# A minibinder against a helix-turn-helix regulator

A lysine stood in the middle of this site, projecting from a target helix with two binder helices and the loop between them gathered around it. The target was a helix-turn-helix transcriptional regulator from Betaproteobacteria, and its partner was a 93-residue minibinder.

Target sequence: MKDLPPEAMEQVAAYFQALAEPTRLRILNLLRGGEHNVGFLAQQCGYTAANVSKHLSLLTKQGLVARESRGNCVYYRIDDPAVYALCDLVCGSIASRFEREAQHRALFSSNAS

Starting binder sequence: SILDRLARRYLGRSQRRRVLEAFRAGPEGSEEEGFDDFFQVLNDALDEADAAGAAGEAEDVVPVTIDDISDEELDELQEEYRRIMRERARAQQ

In silico complex, binder last:
Amino acid sequence: MKDLPPEAMEQVAAYFQALAEPTRLRILNLLRGGEHNVGFLAQQCGYTAANVSKHLSLLTKQGLVARESRGNCVYYRIDDPAVYALCDLVCGSIASRFEREAQHRALFSSNAS
Amino acid sequence: SILDRLARRYLGRSQRRRVLEAFRAGPEGSEEEGFDDFFQVLNDALDEADAAGAAGEAEDVVPVTIDDISDEELDELQEEYRRIMRERARAQQ
């Protein structure tokens, strides 16, 4: 990141903090498949509806998801396409590390036996 | 009540009134949807209170976010919401 002022750096940190929680990542993963209400998300994640509402509020605050009312129902969806690109980058980096380790182990298993 | 305690701890007077009114109004839809609606009102109020504190409140203004509410407090709040919804349903019979 280029020479950001302190206030902008705090905003970037808050964005990453919203992503730095396994429950929120599970919620985002479920929302990649389509919009869902809070009850469905709670059931799939195995948390209380109140806990999921808290996590959704944190994600909404950073613009990662959007809340939409339709009649008596409320749905959440992904609102920031940047999250997809970020996940691809991070997952790709992690996978490359594991791929190198797997190749190294396979070489040693072949040769050491 | 847990709502009264949270409201006094984290909110100014106008935010408290708005949050308490939203809580007691309840939803027409499911209990879970209604609680989520209320929680968004609470989140907005916390953000307003935080901004007001940053703008010049000098005393025990705690800059808080929704993340500062513990899981235990969340569970208590949801149970209180359920109790009030059951009381409302009973009164309508």
């Amino acid at each position: 990141m280029k020479d950001l002022p302190p206030e902008a750096m705090e905003q970037v940190a808050a964005y990453f903090q919203a992503l730095a929680e396994p429950t929120r990542l599970r919620i985002l993963n479920l929302l990649r498949g389509g919009e869902h209400n809070v009850g469905f998300l709670a059931q799939q994640c195995g948390y209380t509806a109140a806990n999921v509402s808290k996590h959704l509020s944190l994600l909404t605050k950073q613009g990662l998801v959007a809340r939409e009312s339709r009649g008596n129902c409320v749905y959440y969806r992904i609102d920031d396409p940047a999250v997809y690109a970020l996940c691809d980058l991070v997952c790709g980096s992690i996978a490359s590390r594991f791929e190198r380790e797997a190749q190294h182990r396979a070489l040693f298993s072949s040769n050491a036996s | 009540s847990i709502l009264d305690r949270l409201a006094r701890r984290y909110l100014g007077r106008s935010q408290r009134r708005r949050v308490l009114e939203a809580f007691r109004a309840g939803p027409e839809g499911s209990e879970e949807e209604g609680f989520d609606d209320f929680f968004q009102v609470l989140n907005d109020a916390l953000d307003e209170a935080d901004a007001a504190g940053a703008a010049g409140e000098a005393e025990d203004v705690v800059p808080v976010t929704i993340d500062d509410i513990s899981d235990e407090e969340l569970d208590e709040l949801q149970e209180e919401y359920r109790r009030i919804m059951r009381e409302r349903a009973r009164a309508q019979q």

Every structure and binding outcome described here was computed, and none was measured.

That lysine, K54, shared its helix with target A50, S53, S57, L58 and K61, while neighbouring strands presented R67, V74 and Y76. The binder laid its helix 3 across both surfaces, passed K54 and L58 with a loop, and brought helix 4 alongside A50 and N51. Each candidate carried one or two swaps in the binder and was compared with the working design, the best sequence up to that point.

## The loop and helix 4

The first candidate combined D to E at position 67 with L to S at position 74, and the predicted interaction was essentially undisturbed. Binder D67 had held target K54 through a salt bridge and a backbone hydrogen bond. The longer glutamate paired with target R24 instead and stayed against L58, while the serine touched target N51 where the leucine had leaned on K54. The new contacts may have offset the lost ones, and the starting sequence remained the working design.

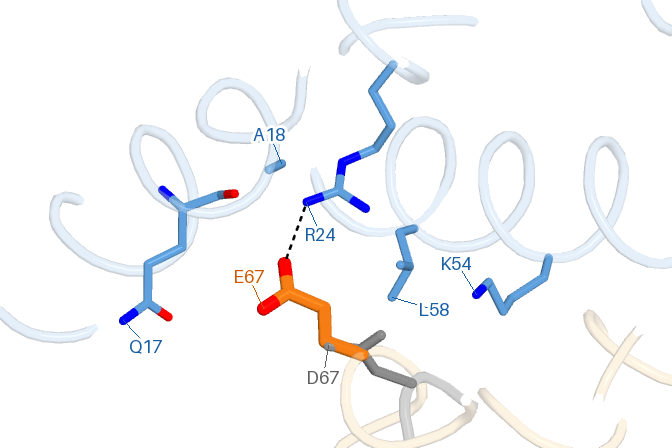
D to E at binder position 67, with the old side chain in gray, the new one in orange, and target residues including R24, K54 and L58 in blue. Throughout, dashed lines are the polar contacts of just the one model drawn; the discussion ignores those that don't recur across predictions.

In terms of predicted binding, Q to R at position 78 was a step backward. The glutamine, on helix 4, had rested against target A50 and hydrogen-bonded to its backbone. The arginine variant could not be placed reliably, so I can only infer that a longer, positively charged side chain fitted that close approach poorly. Glutamine stayed.

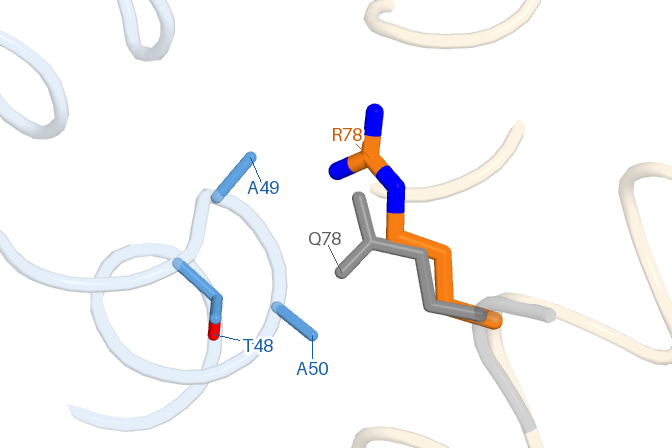
Q to R at binder position 78, beside target T48, A49 and A50.

I to E at position 66 appeared inconsequential for modelled binding. This loop isoleucine had lain against target L58, whereas the glutamate formed a salt bridge with target R24, at the price of sitting near the like charge of target E21. The backbone hydrogen bonds from binder D67 and I69 to target K54 also disappeared. It looked like an even trade, and the swap was not kept.

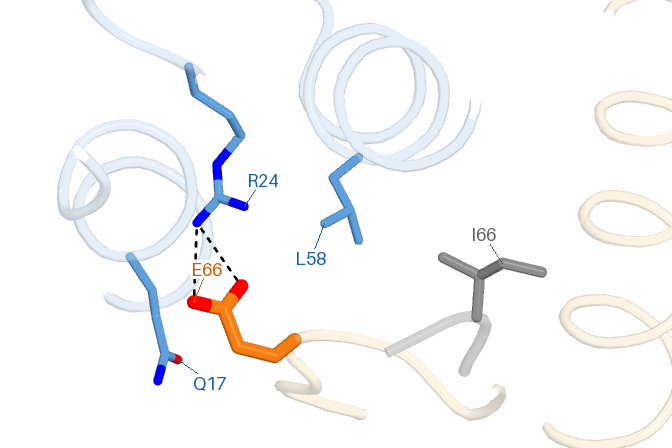
I to E at binder position 66, with the old binder laid onto the new pose, near target Q17, R24 and L58.

## The middle of helix 3 and the neighbouring loop

With Q to E at position 40, the binder's computed hold became tighter. The glutamine had hydrogen-bonded to target S57 and Y76 and lain against R67. Glutamate, nearly the same shape but charged, exchanged those contacts for a salt bridge with R67, which plausibly suited this basic patch. Elsewhere, binder I66 gained contact with target K54 and binder F35 with target A49. E40 entered the working design.

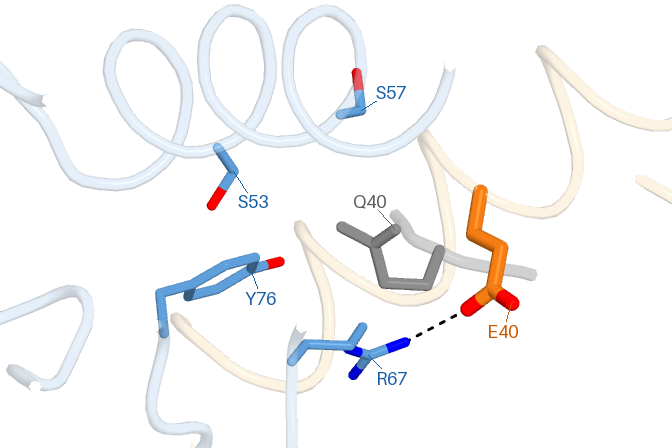
Q to E at binder position 40, among target S53, S57, R67 and Y76.

Due to D to L at position 36 and F to S at position 39, the predicted interaction was severely undermined. The aspartate had hydrogen-bonded to target S53 and Y76, and the phenylalanine had covered target A50, S53 and K54. No dependable arrangement emerged for the new pair. A leucine side chain cannot make those bonds and serine offers little packing surface, so either could have been responsible. Both were dropped.

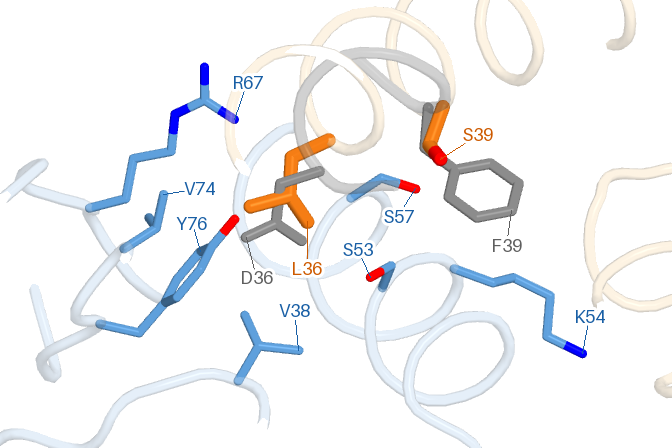
D to L at binder position 36 and F to S at 39, with target S53, K54, R67 and Y76.

For expected binding, I to V at position 66 was a long step backward. The isoleucine had been nestled against target K54 and L58, and with valine the binding geometry became uncertain. Valine is only one carbon smaller, and glutamate had been tolerated here, so the size of the loss was hard to explain. Perhaps valine gave up reach without offering a salt bridge in return. Isoleucine was retained.

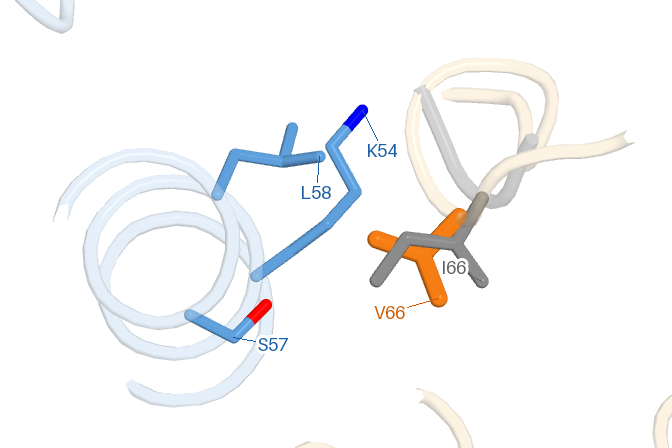
I to V at binder position 66, next to target K54, S57 and L58.

F to H at position 35, together with I to F at position 66, appeared strongly detrimental to predicted binding. Binder F35 had covered target A49 and A50, and binder I66 had met target K54 and L58, but neither replacement could be positioned with confidence. Histidine may have been too polar for the alanines, or phenylalanine too bulky for the loop's niche. The candidate did not separate these possibilities and was set aside.

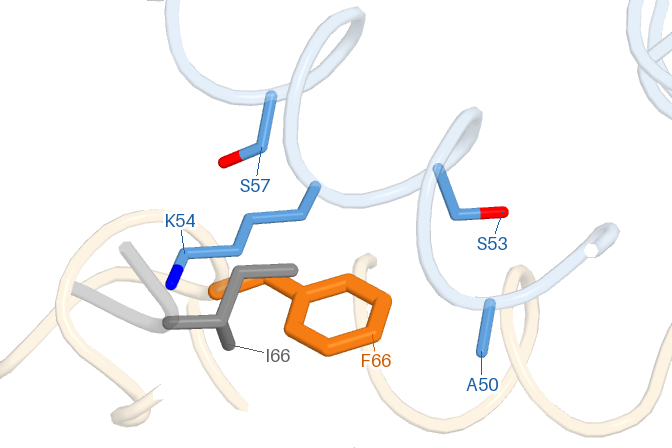
I to F at binder position 66, with the old binder laid onto the new pose and target A50, S53, K54 and S57 drawn.

## The face over target S53 and R67

The next swaps were D to E at position 36 and F to M at position 39, and the modelled hold became much tighter. Glutamate preserved the hydrogen bonds to target S53 and Y76 and extended its packing from Y76 to S53, R67 and V74. Methionine stayed on target S53 and K54 but let go of A50. Nearby, binder E33 gained a hydrogen bond to target S69. A longer acid beside a more flexible hydrophobic residue may have seated the helix better, though neither could take the credit alone. Both were carried forward.

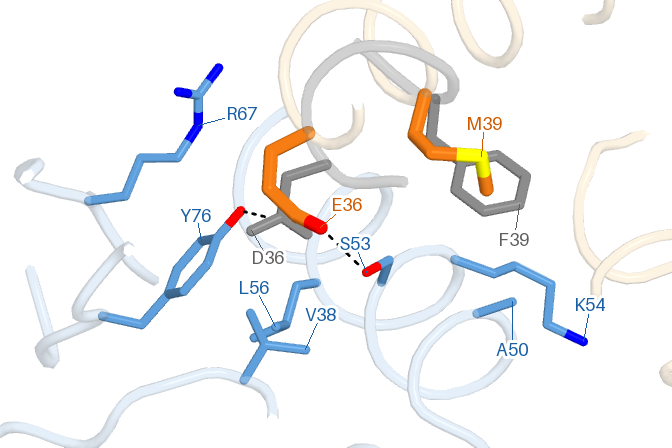
D to E at binder position 36 and F to M at 39, facing target A50, S53, K54, R67 and Y76.

After E to Q at position 40, the computed interaction was largely undisturbed. The salt bridge to target R67 gave way to a hydrogen bond with the backbone of target S57 and packing against S57 and T60. This reversed an earlier favorable swap at no clear cost, suggesting that the charge mattered less once binder E36 also lay against R67. The working design kept E40.

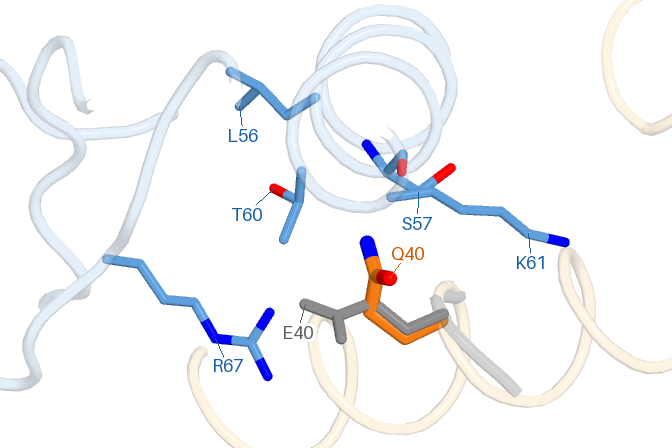
E to Q at binder position 40, near target S57, T60 and R67.

As far as predicted binding went, F to Q at position 35 was a setback. The ring had lain over target A50 and S53, whereas glutamine found no lasting contact, and binder L74 also slipped off target A50. These small target residues probably suited a broad ring better than a flexible polar chain. Phenylalanine stayed.

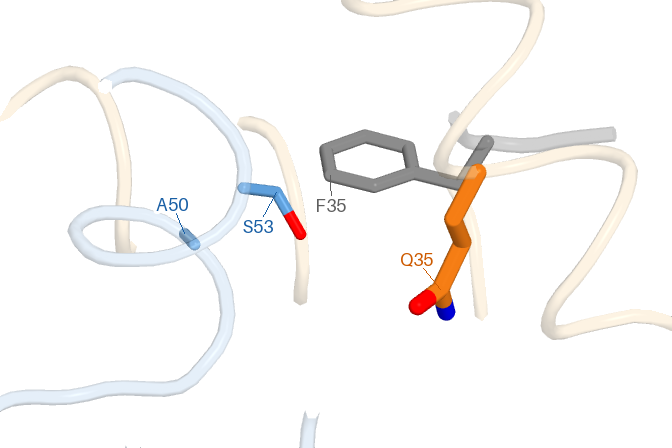
F to Q at binder position 35, opposite target A50 and S53.

## The flanks of helix 3

D to A at position 50 and G to V at position 53 appeared beneficial to modelled binding. Neither of these binder positions, both late in helix 3, touched the target steadily before or after. Elsewhere, binder D67 gained a salt bridge with target K54, and binder F35 lost contact with target A50. The benefit was presumably indirect, perhaps a steadier helix, since aspartate and glycine are both poor helix formers. The two swaps joined the working design together.

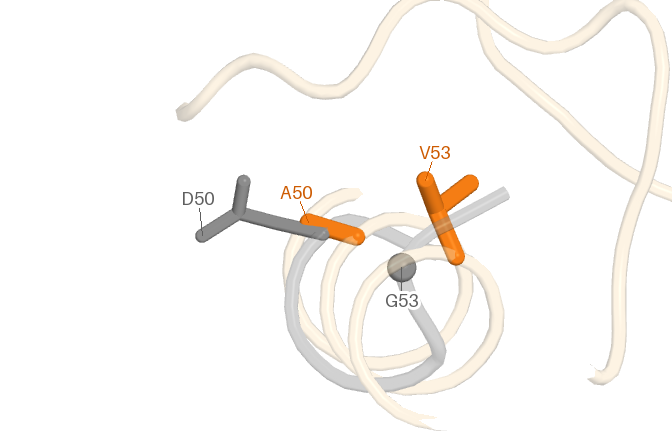
D to A at binder position 50 and G to V at 53, with no target residue close enough to draw.

With N to S at position 43 and D to L at position 75, the expected hold became looser. The asparagine had only grazed target S57, L58 and K61, and serine remained marginal. On helix 4, the aspartate had hydrogen-bonded to target T48, while leucine merely brushed target A50. The lost bond was my likelier suspect, although it was not tested alone. Neither swap was kept.

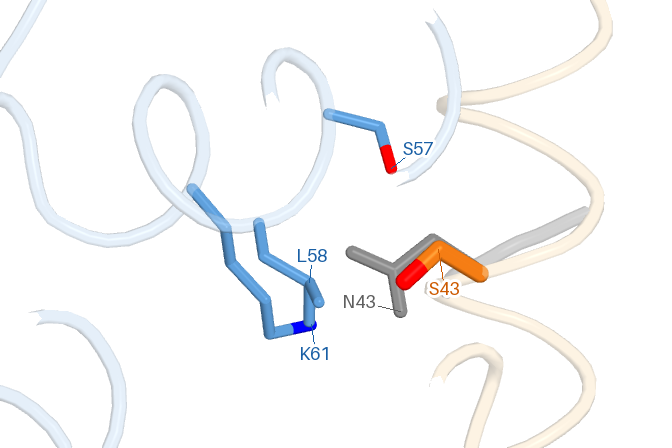
N to S at binder position 43, alongside target S57, L58 and K61.

Owing to E to D at position 32 and D to E at position 47, the predicted interaction was weakened. Binder E32 had rested on target C73 and V74, and the shorter aspartate only skimmed N72 and V74. At position 47, either acid formed a salt bridge with target K61. With the charges unchanged, side-chain length seemed to matter at one or both sites. The pair was discarded.

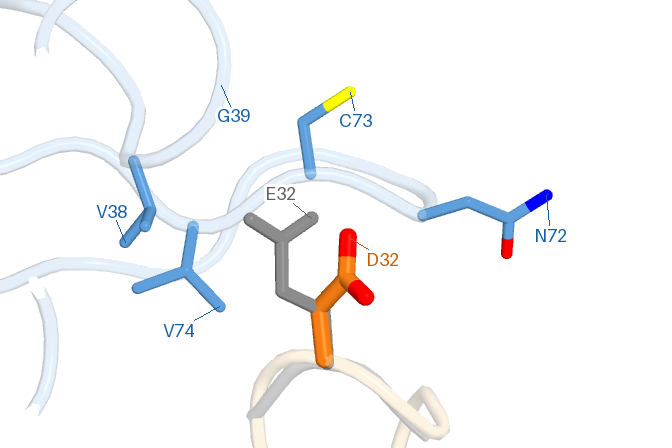
E to D at binder position 32, near target V38, N72, C73 and V74.

## Around the target helix and beyond

In terms of computed binding, D to E at position 67, now on its own, was neither a gain nor a loss. Aspartate had bridged to both target R24 and K54. Glutamate kept the R24 pairing and lay against target L58, much as in the first candidate. Either acid seemed to serve, and D67 remained.

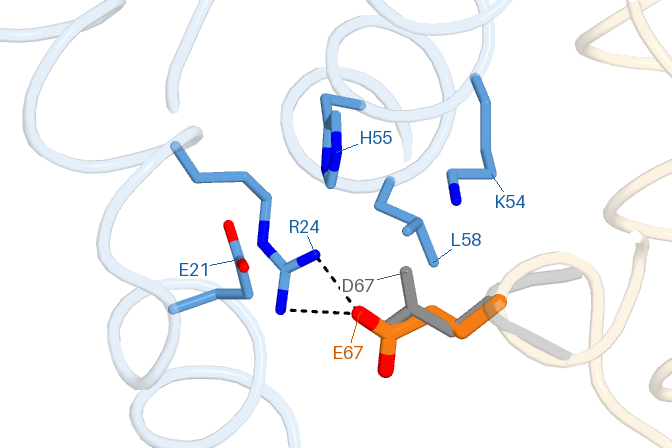
D to E at binder position 67, among target R24, K54, H55 and L58.

E to F at position 80 appeared to matter little for predicted binding. This helix 4 position had no persistent contact with the target as either residue, which probably explained why so large a chemical change had so little effect. The working design was left as it was.

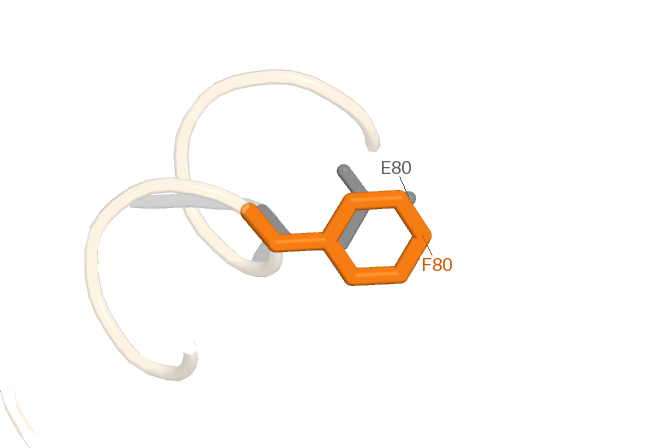
E to F at binder position 80, with no target residue near enough to show.

The swap of D to G at position 67 left the modelled hold far looser, and it was not adopted. The salt bridges to target R24 and K54 both vanished, leaving only a glancing contact with K54. Since glutamate had been accepted, the loop probably needed a negative charge here, though glycine's extra flexibility could also have contributed.

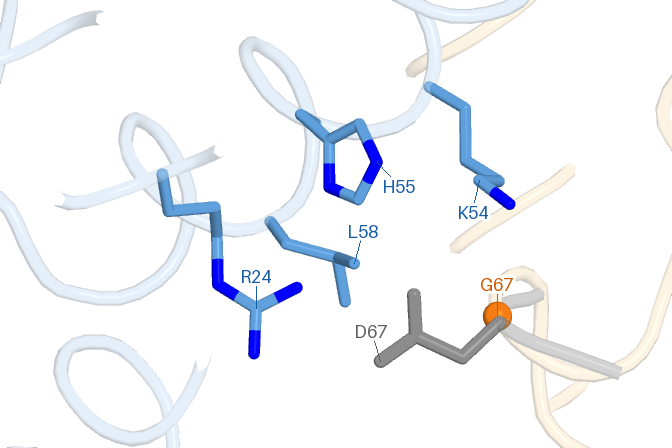
D to G at binder position 67, with target R24, K54, H55 and L58.

With F to W at position 35, the expected interaction was about as before. Phenylalanine had sat against target S53, while tryptophan made only light contact with A50 and S53. Set beside the glutamine result, this suggested a preference for a large, mostly nonpolar ring, although such sparse contacts did not fully explain it. F35 was retained.

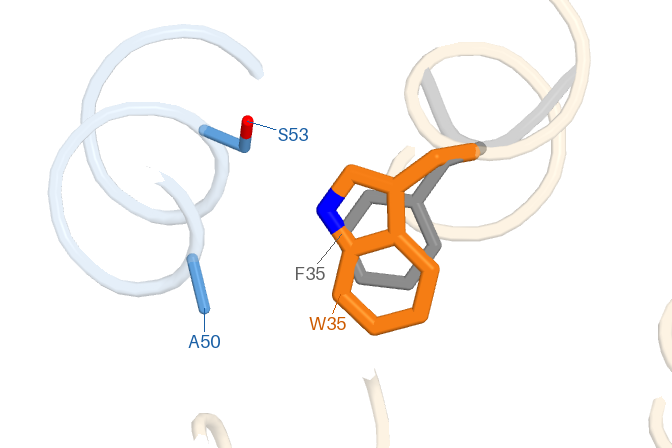
F to W at binder position 35, beside target A50 and S53.

For predicted binding, D to E at position 47 with L to E at position 74 was a major step backward. Binder D47 had paired with target K61, and L74 had lain across target A50 and K54. The variant gave no trustworthy placement. Serine had been tolerated at 74 in the first candidate, so the added charge seemed a likelier problem than simply losing leucine. However, E47 had also featured in an earlier unfavorable pair and could not be cleared. Both swaps were rejected.

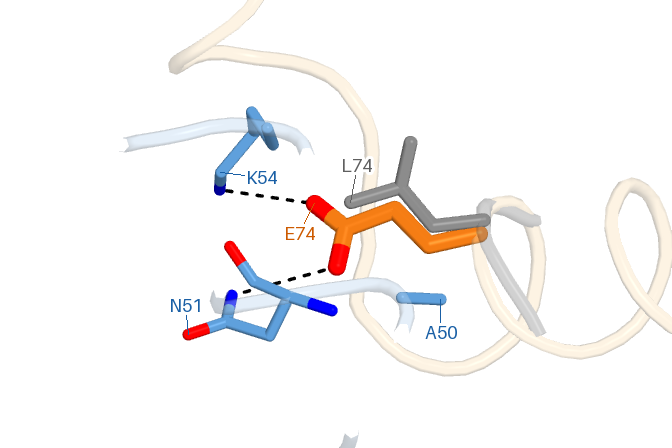
L to E at binder position 74, near target A50, N51 and K54.

L to P at position 11 and I to Y at position 66 appeared highly detrimental to computed binding. Position 11, in a loop, made no regular contact with the target either way. Tyrosine kept the isoleucine's contacts with target K54 and L58 and added S57, while binder M39 came off target S53 and binder E33 off target V74. These mixed changes did not account for so large a loss. Proline may have disturbed the fold, or the ring may have shifted the binder, and neither was kept.

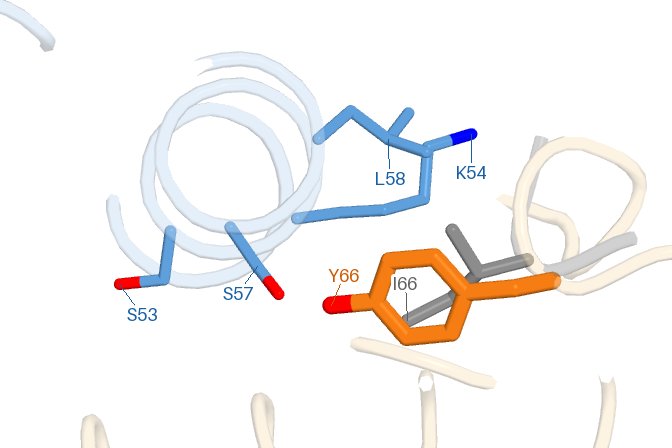
I to Y at binder position 66, against target S53, K54, S57 and L58.

## The whole interface

The best design overall carried five swaps: D to E at position 36, F to M at 39, Q to E at 40, D to A at 50 and G to V at 53. It was predicted to bind far better than the start, and its interface was modelled with confidence.

Final binder sequence: SILDRLARRYLGRSQRRRVLEAFRAGPEGSEEEGFEDFMEVLNDALDEAAAAVAAGEAEDVVPVTIDDISDEELDELQEEYRRIMRERARAQQ

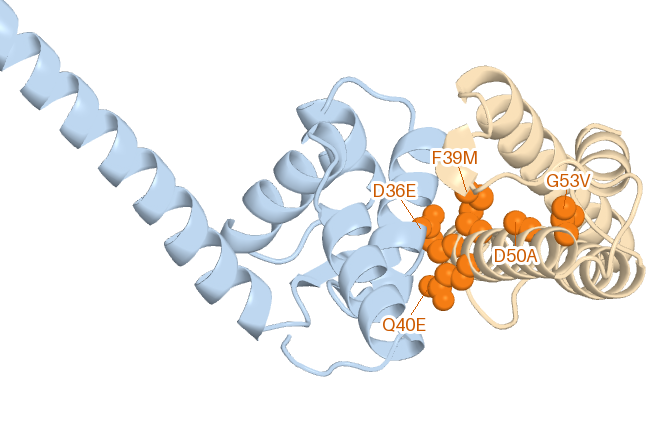
The whole final complex, with the target in pale blue, the binder in pale orange and the side chains that differ from the start as orange spheres.

The predictions favored a binder with nonpolar side chains around target K54 and acids facing the surrounding basic residues. On helix 3, that meant E36 hydrogen-bonding to target S53 and Y76, together with M39 over target S53 and K54, and phenylalanine or tryptophan at 35. Binder D37 and E40 met target R67, although glutamine served equally at 40 once E36 and M39 were present. Binder D44 and D47 met target K61, and binder E32 reached target C73 and V74. Away from the interface, alanine and valine at binder positions 50 and 53 were favored as a pair.

In the loop, the predictions favored keeping isoleucine at 66, against target K54 and L58, and an acid at 67 within reach of target R24. On helix 4, the preferred design had L74 on target A50 and K54, with hydrogen bonds from binder D71, D75 and Q78 to target N51, T48 and the A50 backbone, respectively.

The clearest things to avoid, each unfavorable by itself in the predictions, were valine at 66, glycine at 67, glutamine at 35 and arginine at 78. Aromatic rings at 66, leucine at 36 or 75, serine at 39, aspartate at 32 and glutamate at 47 or 74 also deserved caution, though each was seen only alongside another swap.